The starting design is a nanobody directed at a cytochrome c from a Gemmatimonadota bacterium.

Target: MAPIQSVAQEQEEEVPPAIEYRQSVMSAIAANRALLNAVIDDEVPYRNHLLAHAVSLNRLAVLAADIFPAGSGGDASRAKDEIWEDVEEFKAGLTAFQDASSELLESVYTGDLTAIQDAVGSVGSTCGGCHRPFRKPAN

Starting nanobody: EVQLVESGGGLVQPGGSLRLSCAASGGTGPIEDMGWFRQAPGKEREFVAAIHLVYGITAYADSVKGRFTISADNSKNTAYLQMNSLKPEDTAVYYCAKIDNVDNYDWGQGTLVTVSS

Computed backbone of the complex, before any changes:
Amino acid sequence: MAPIQSVAQEQEEEVPPAIEYRQSVMSAIAANRALLNAVIDDEVPYRNHLLAHAVSLNRLAVLAADIFPAGSGGDASRAKDEIWEDVEEFKAGLTAFQDASSELLESVYTGDLTAIQDAVGSVGSTCGGCHRPFRKPAN
Amino acid sequence: EVQLVESGGGLVQPGGSLRLSCAASGGTGPIEDMGWFRQAPGKEREFVAAIHLVYGITAYADSVKGRFTISADNSKNTAYLQMNSLKPEDTAVYYCAKIDNVDNYDWGQGTLVTVSS
Repeated sequence: MAPIQSVAQEQEEEVPPAIEYRQSVMSAIAANRALLNAVIDDEVPYRNHLLAHAVSLNRLAVLAADIFPAGSGGDASRAKDEIWEDVEEFKAGLTAFQDASSELLESVYTGDLTAIQDAVGSVGSTCGGCHRPFRKPAN
Repeated sequence: EVQLVESGGGLVQPGGSLRLSCAASGGTGPIEDMGWFRQAPGKEREFVAAIHLVYGITAYADSVKGRFTISADNSKNTAYLQMNSLKPEDTAVYYCAKIDNVDNYDWGQGTLVTVSS
């Protein structure tokens, strides 16, 4: 018996590679945000990692604009069709996220912890602002 | 242990330009983030600009956006600050920094920039 035999049918697998890649990028963003929150809330003693996390988020935000190509929706995707129908609104949401990540990095360079905490909150708001209109419910 | 040497300060008329340089030497390991801060008489030191030497990401204080440009030469561990359209309120001692984290900086000795008629 093939040990899971999905050989030939891998092209028919339920999650196309483009959707899987997008999910992985979004997971990396979420993990990076969790690291930022843990550090700014003093839950862990790694204040010296804060600049690295802000730089990493900035680089991940660059990727976010590329990972929604036409035809990458469908049943396996949590992306709503509105991404490709309401393009101007979707692009505005991506721009807001990119701008918030840039403001976060700037605040880390200034060394103002209150500004940093506010900037982390702003990044979170841009995630919700894009997910509500453009992401399907998990179930 | 890292040493930062600034140069390029001086007296300039309003509307003029100056180019500051900051060369980093010593220390043990790569320098990833460098920046400039300034301190005017009677004021706190404030952020001016920063650059990530590998990715080229830059950041600027609102007061200098459009007038100042930070750049770097990674092969020399050197950051530059091109200051254009200078105003009297830009008068300050400008400090180069190696930025390791939020409140973890190595500072140069500073270079005085005076913008005056």

Numbering is sequential along each chain, not by an antibody scheme. The nanobody sits on a mostly helical surface. Its CDR2 covers target Val55, Asn58, Arg59 and Leu105, while CDR3 reaches Asn48, Gly111 and Ile116. Binder Asp33, Phe47, Ala50, Ala59 and Ile99 surround target Tyr109. All structures, and all verdicts on whether a mutation helps, harms or preserves binding, come from computation rather than measurement. Every mutation is in the binder.

Problem: Binder Asp100, in CDR3, only grazes target Leu51. Does p.Asp100Leu improve predicted binding over the starting design?

Solution: No, predicted binding is on a par. Leucine also just brushes Leu51, and binder Asn101 loses its hydrogen bond to the target's Arg47 backbone. The position seems too peripheral for hydrophobicity to help. The starting design is kept.

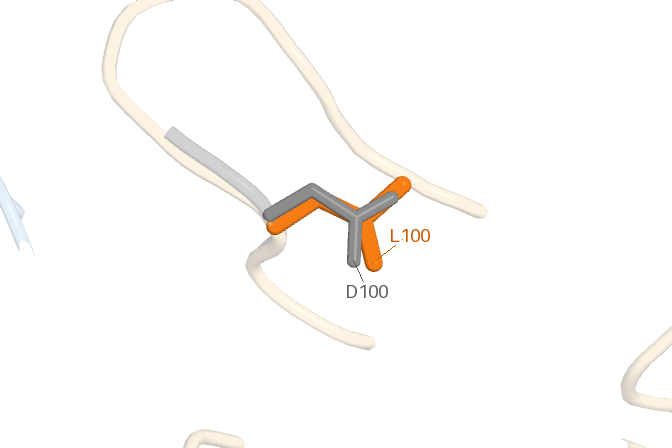
Close-up of p.Asp100Leu, with the old side chain gray and the new one orange; target residues, blue in these views, are too distant to appear here. Only one of the repeated predictions is pictured each time, with dashes for its possible hydrogen bonds; the text counts only contacts that most of the models share.

Problem: Binder His52, in CDR2, rests against target Val55. Is p.His52Val tolerated without loss of predicted affinity?

Solution: No, predicted affinity is lost. Valine still meets Val55, but other contacts shift: binder Asp33 stops packing against target Leu51 and Tyr109, and binder Ile57 trades target Leu105 for Arg59. The histidine ring may help seat its neighbors.

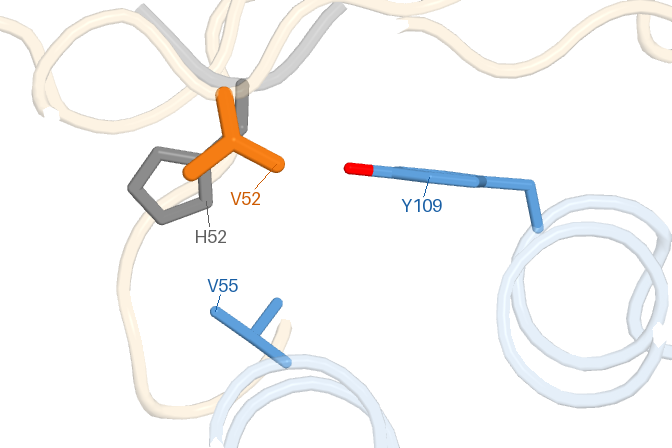
Position 52 in p.His52Val, with target Val55 and Tyr109.

Problem: Binder Ile57, in CDR2, contacts target Asn58 and Leu105. Can p.Ile57Met out-bind the best design so far in the model?

Solution: Yes, it is predicted to. Methionine keeps both contacts and adds target Val55 and Arg59, probably because its longer, flexible chain reaches further along the helix. Met57 is carried forward.

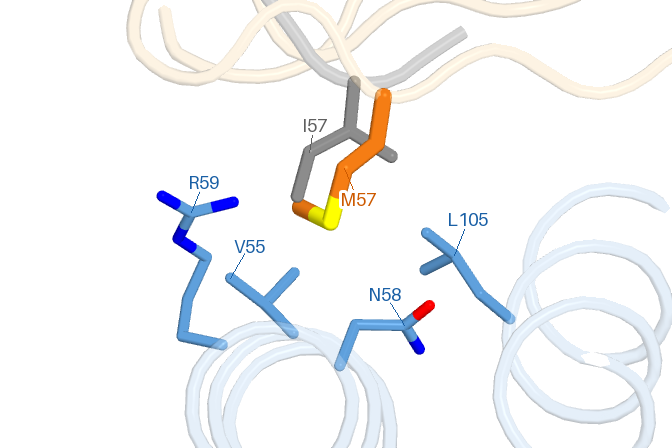
The p.Ile57Met site, with target Val55, Asn58, Arg59 and Leu105.

Problem: Binder Val102, in CDR3, nestles against target Leu50, Gly111 and Ile116. If p.Val102Leu were the only change, would predicted binding remain the same?

Solution: No, it would fall sharply. Leucine leaves that patch and merely skims target Asn48 and His49, while binder Asn101 loses its bond to the target's Leu51 backbone. The space appears too tight for leucine.

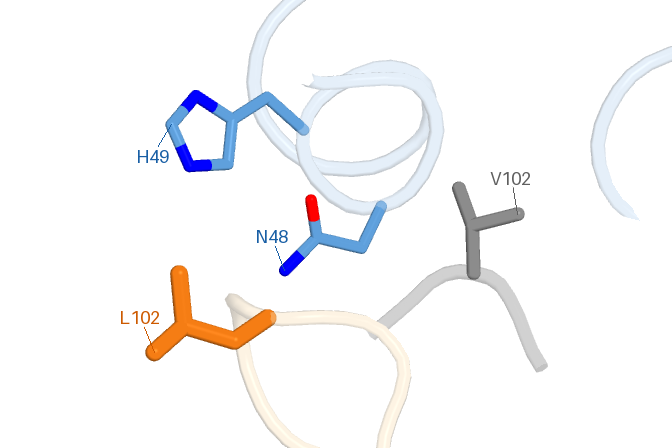
The p.Val102Leu site near target Asn48 and His49, with the old binder laid onto the new pose.

Problem: Binder Asp33, in CDR1, touches target Leu51 and Tyr109 and hydrogen-bonds to the latter. Does p.Asp33Tyr improve predicted binding?

Solution: No, predicted binding declines steeply, and the model cannot place the nanobody reliably. A bulky ring probably crowds a spot suited to a short polar group.

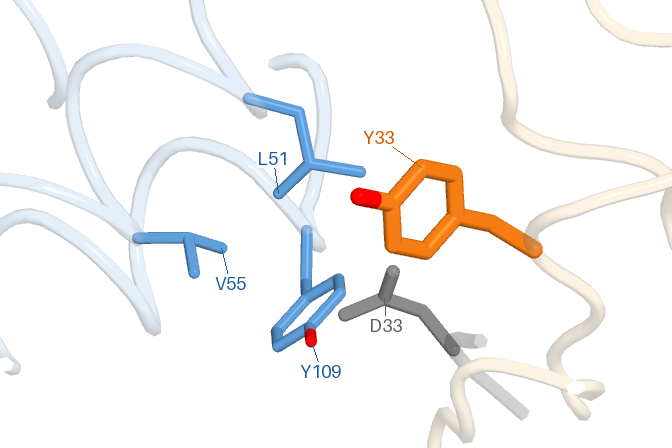
Position 33 in p.Asp33Tyr, with target Leu51, Val55 and Tyr109.

Problem: Binder Ala59, in CDR2, lies against target Glu106 and Tyr109, and binder Val102 against target Leu50, Gly111 and Ile116. Are p.Ala59Lys and p.Val102Leu together tolerated without loss of predicted affinity?

Solution: No, predicted affinity drops greatly, and no dependable pose emerges. Leu102 was already very damaging alone, so the lysine's own effect is unknown.

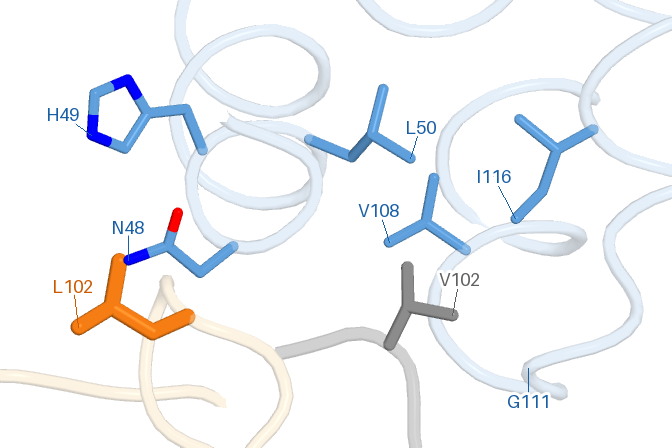
The p.Val102Leu site laid onto the earlier design's pose, with target residues including Leu50, Gly111 and Ile116.

Problem: Binder Asp103, in CDR3, lightly touches target Gly111. Can p.Asp103Ser out-bind the best design so far in the model?

Solution: No, it falls far short. Serine finds no lasting partner, and binder Asn101 loses its bond to the target's Leu51 backbone. Aspartate's faint contact does not explain so large a drop; its charge or influence on loop shape may matter.

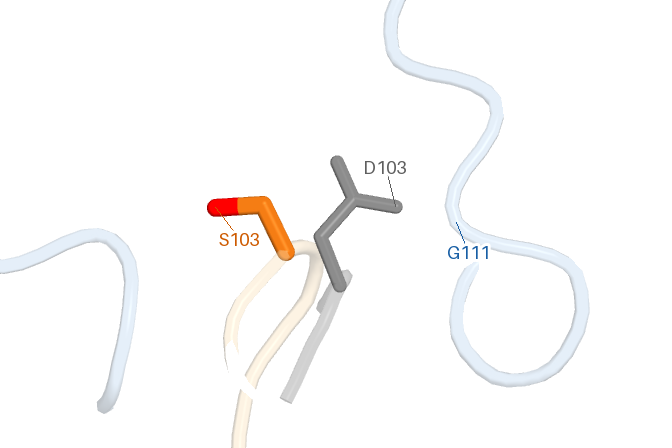
Position 103 in p.Asp103Ser, with target Gly111.

Problem: Binder Asn101, in CDR3, packs against target Asn48 and hydrogen-bonds to the backbone of Asn48 and Leu51. With p.Asn101Arg, would predicted binding remain the same?

Solution: No, it would decrease greatly, leaving the pose uncertain. Arginine is probably too long for this close approach, and its charge may be unwelcome near target Arg47.

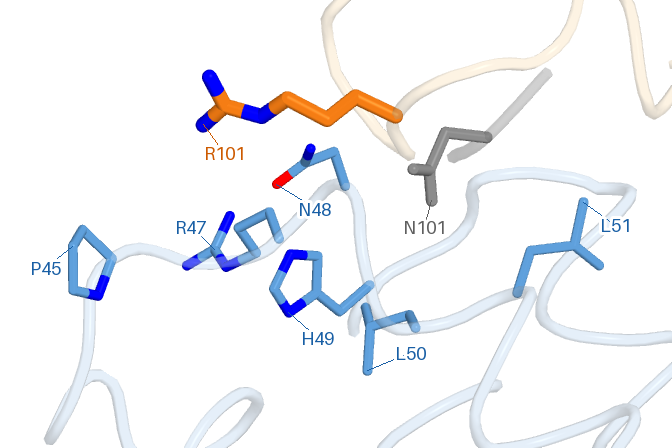
The p.Asn101Arg site, with target residues including Arg47, Asn48 and Leu51.

Problem: Binder Asp100 sits at the fringe of target Leu51. Does p.Asp100Ser improve predicted binding?

Solution: No, predicted binding is about level. Serine makes the same glancing contact, suggesting that the negative charge here contributes little. Asp100 stays.

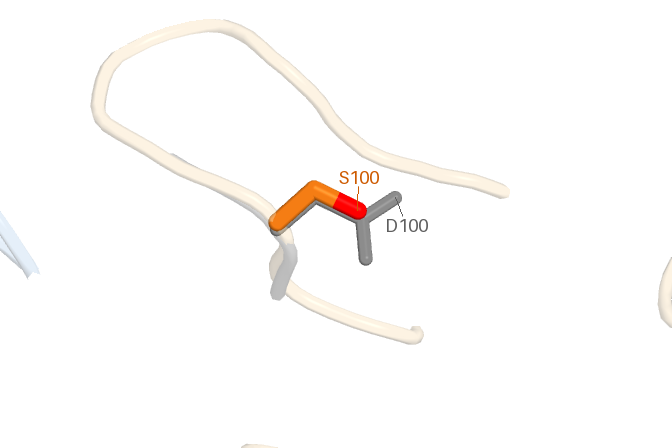
Close-up of p.Asp100Ser, with no target residue near enough to draw.

Problem: Binder Asp100 still has only its faint contact with target Leu51. Is p.Asp100Val tolerated without loss of predicted affinity?

Solution: Yes, with predicted affinity about unchanged. Valine also only skirts Leu51, so this position seems indifferent to the chemistries tried. Asp100 again stays.

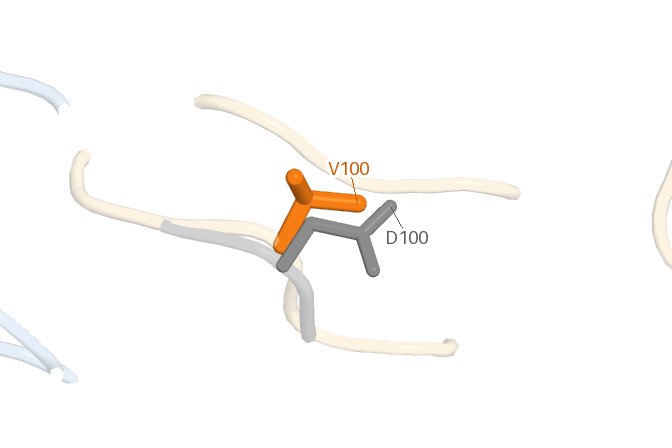
Close-up of p.Asp100Val, with no target residue within drawing range.

Problem: Binder Tyr105, in CDR3, hydrogen-bonds to the backbone of target Tyr109. Can p.Tyr105Gly out-bind the best design so far in the model?

Solution: No, it falls well short, with no trustworthy placement. Glycine has no side chain to donate that bond and may also loosen the loop.

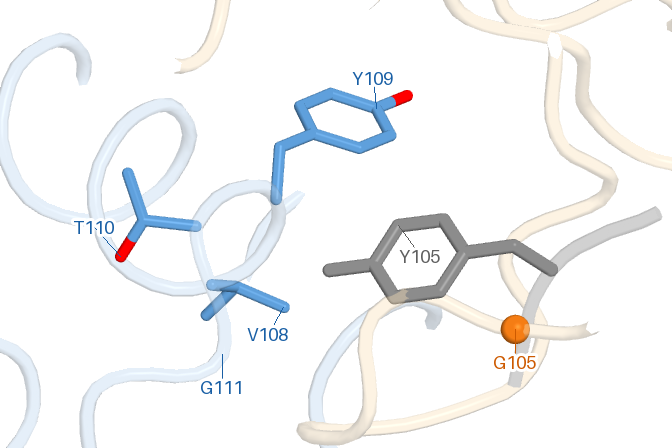
Position 105 in p.Tyr105Gly, with target Val108, Tyr109, Thr110 and Gly111.

Problem: Binder His52 leans on target Val55. With p.His52Asp, would predicted binding remain the same?

Solution: No, it would drop heavily, and the model settles on no clear arrangement. Aspartate removes the ring and puts a charge beside a nonpolar residue, both plausible costs.

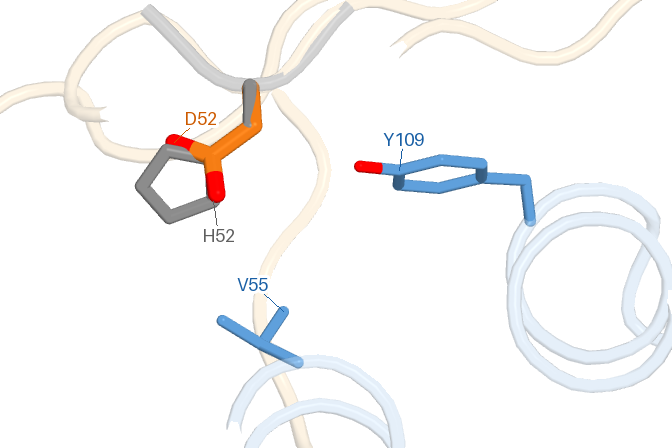
The p.His52Asp variant laid onto the earlier design's pose, with target Val55 and Tyr109.

Problem: Binder Tyr105 bonds to the target's Tyr109 backbone. Does p.Tyr105Ile improve predicted binding?

Solution: No, predicted binding declines. Isoleucine holds no steady contact, and binder Asn101 loses its bond to the target's Leu51 backbone. Hydrophobic bulk apparently cannot replace a hydrogen-bond donor here.

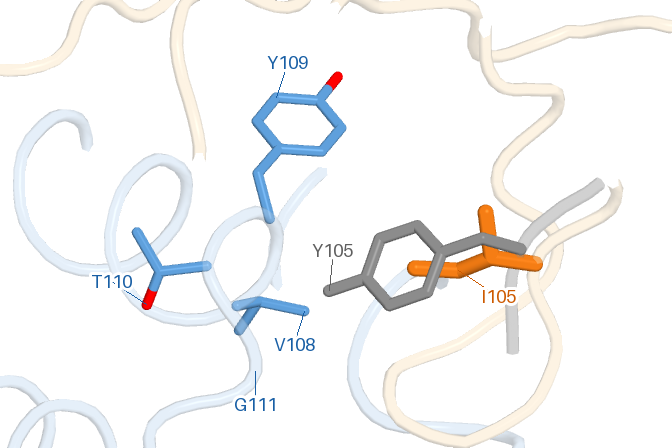
Position 105 in p.Tyr105Ile, beside target Val108 through Gly111.

Problem: Binder Tyr55, in CDR2, lies across target Val55 and Arg59. Is p.Tyr55Thr tolerated without loss of predicted affinity?

Solution: No, the predicted loss is large and the pose unreliable. Threonine is probably too short to cover the surface that the aromatic ring spans.

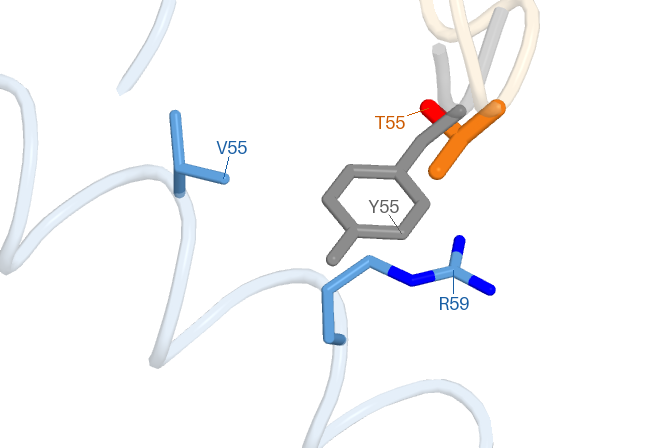
The p.Tyr55Thr site, with target Val55 and Arg59.

Problem: Binder Tyr105 reaches the target through its bond to the Tyr109 backbone. Can p.Tyr105Arg out-bind the best design so far in the model?

Solution: Yes, it can. Arginine hydrogen-bonds to the backbone of both target Val108 and Tyr109; its long reach and multiple donors likely suit the carbonyls at this helix end. Target Arg47 gains a salt bridge with binder Asp103 and packing from binder Val102, although binder Asn101 loses its bond to the target's Leu51 backbone. Arg105 is carried forward.

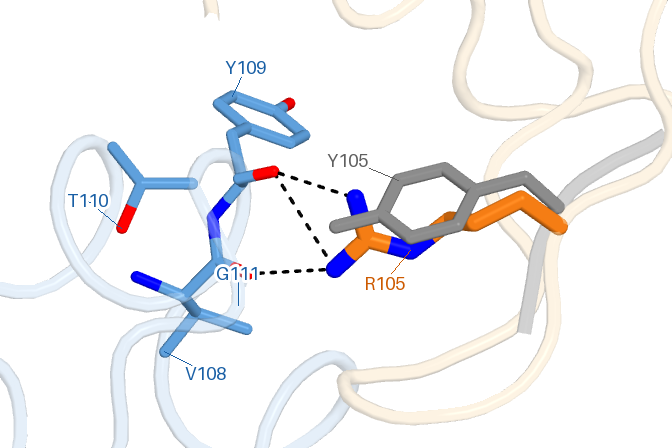
Position 105 in p.Tyr105Arg, beside target Val108 through Gly111.

Problem: Binder Asp33 touches target Leu51 and hydrogen-bonds to Tyr109, while binder Asn101 rests on target Asn48. With p.Asp33Asn and p.Asn101Thr together, would predicted binding remain the same?

Solution: No, it would increase. Both new residues keep those contacts, while binder Val102 loses target Ile116. The contacts do not explain the gain, and neither mutation can be credited alone. Both are carried forward.

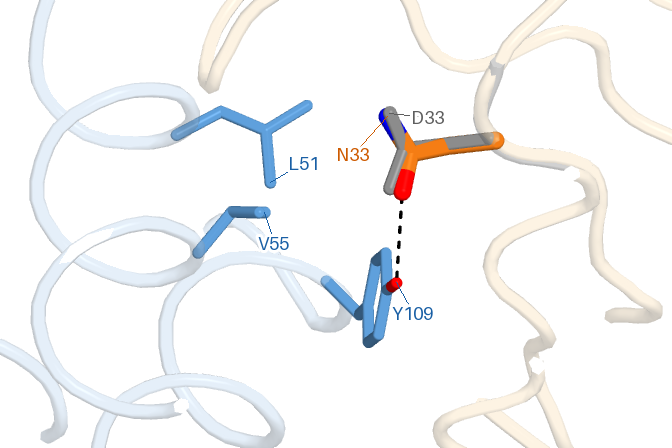
The p.Asp33Asn site, with target Leu51, Val55 and Tyr109.

Problem: Binder His52 continues to contact target Val55. Does p.His52Gly improve predicted binding?

Solution: No, predicted binding declines greatly. Glycine gives up Val55 and scarcely reaches target Tyr109, and binder Val102 loses a contact with target Val108. As with valine and aspartate, a smaller residue seems unable to fill the ring's place.

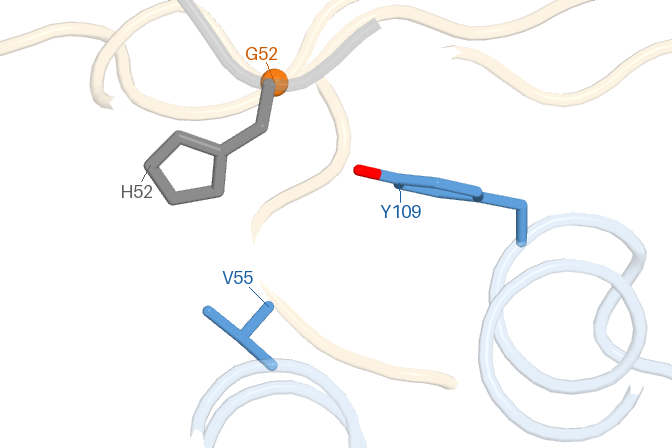
Position 52 in p.His52Gly, with target Val55 and Tyr109.

Problem: Binder Thr101 sits against target Asn48. Is p.Thr101Met tolerated without loss of predicted affinity?

Solution: No, predicted affinity is lost. Methionine still touches Asn48, but binder Val102 comes away from target Val108 and Gly111. A long side chain here may displace the loop, which would also fit the arginine result.

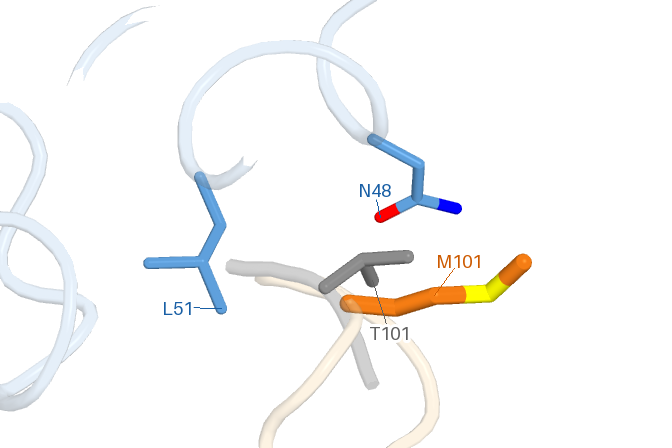
The p.Thr101Met site, with target Asn48 and Leu51.

The best design overall combines p.Asp33Asn, p.Ile57Met, p.Asn101Thr and p.Tyr105Arg. It is predicted to bind far better than the starting design, with a confidently modelled interface.

Final nanobody: EVQLVESGGGLVQPGGSLRLSCAASGGTGPIENMGWFRQAPGKEREFVAAIHLVYGMTAYADSVKGRFTISADNSKNTAYLQMNSLKPEDTAVYYCAKIDTVDNRDWGQGTLVTVSS

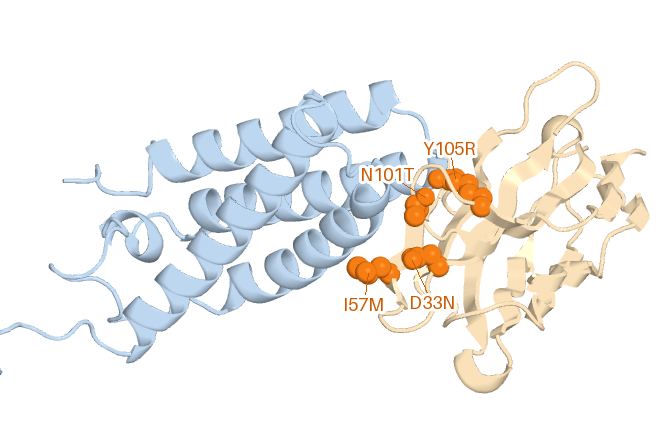
The final complex, with the target pale blue, the binder pale orange and side chains that differ from the start as orange spheres.

The predictions favor a binder that encloses target Tyr109, using a short polar hydrogen-bonding residue at binder position 33 alongside Phe47, Ala50, Ala59 and Ile99. Over the target's Val55 region, they favor rings at binder positions 52 and 55 and a flexible methionine at 57.

In CDR3, they favor a compact polar residue at 101, valine at 102, aspartate at 103 facing target Arg47, and a long hydrogen-bond donor at 105, with arginine best, for the target's Val108 and Tyr109 backbone. Binder position 100 is permissive. The changes to avoid, according to the predictions, are added bulk at 33, 101 or 102, smaller residues at 52 or 55, serine at 103, and side chains at 105 that cannot donate a hydrogen bond.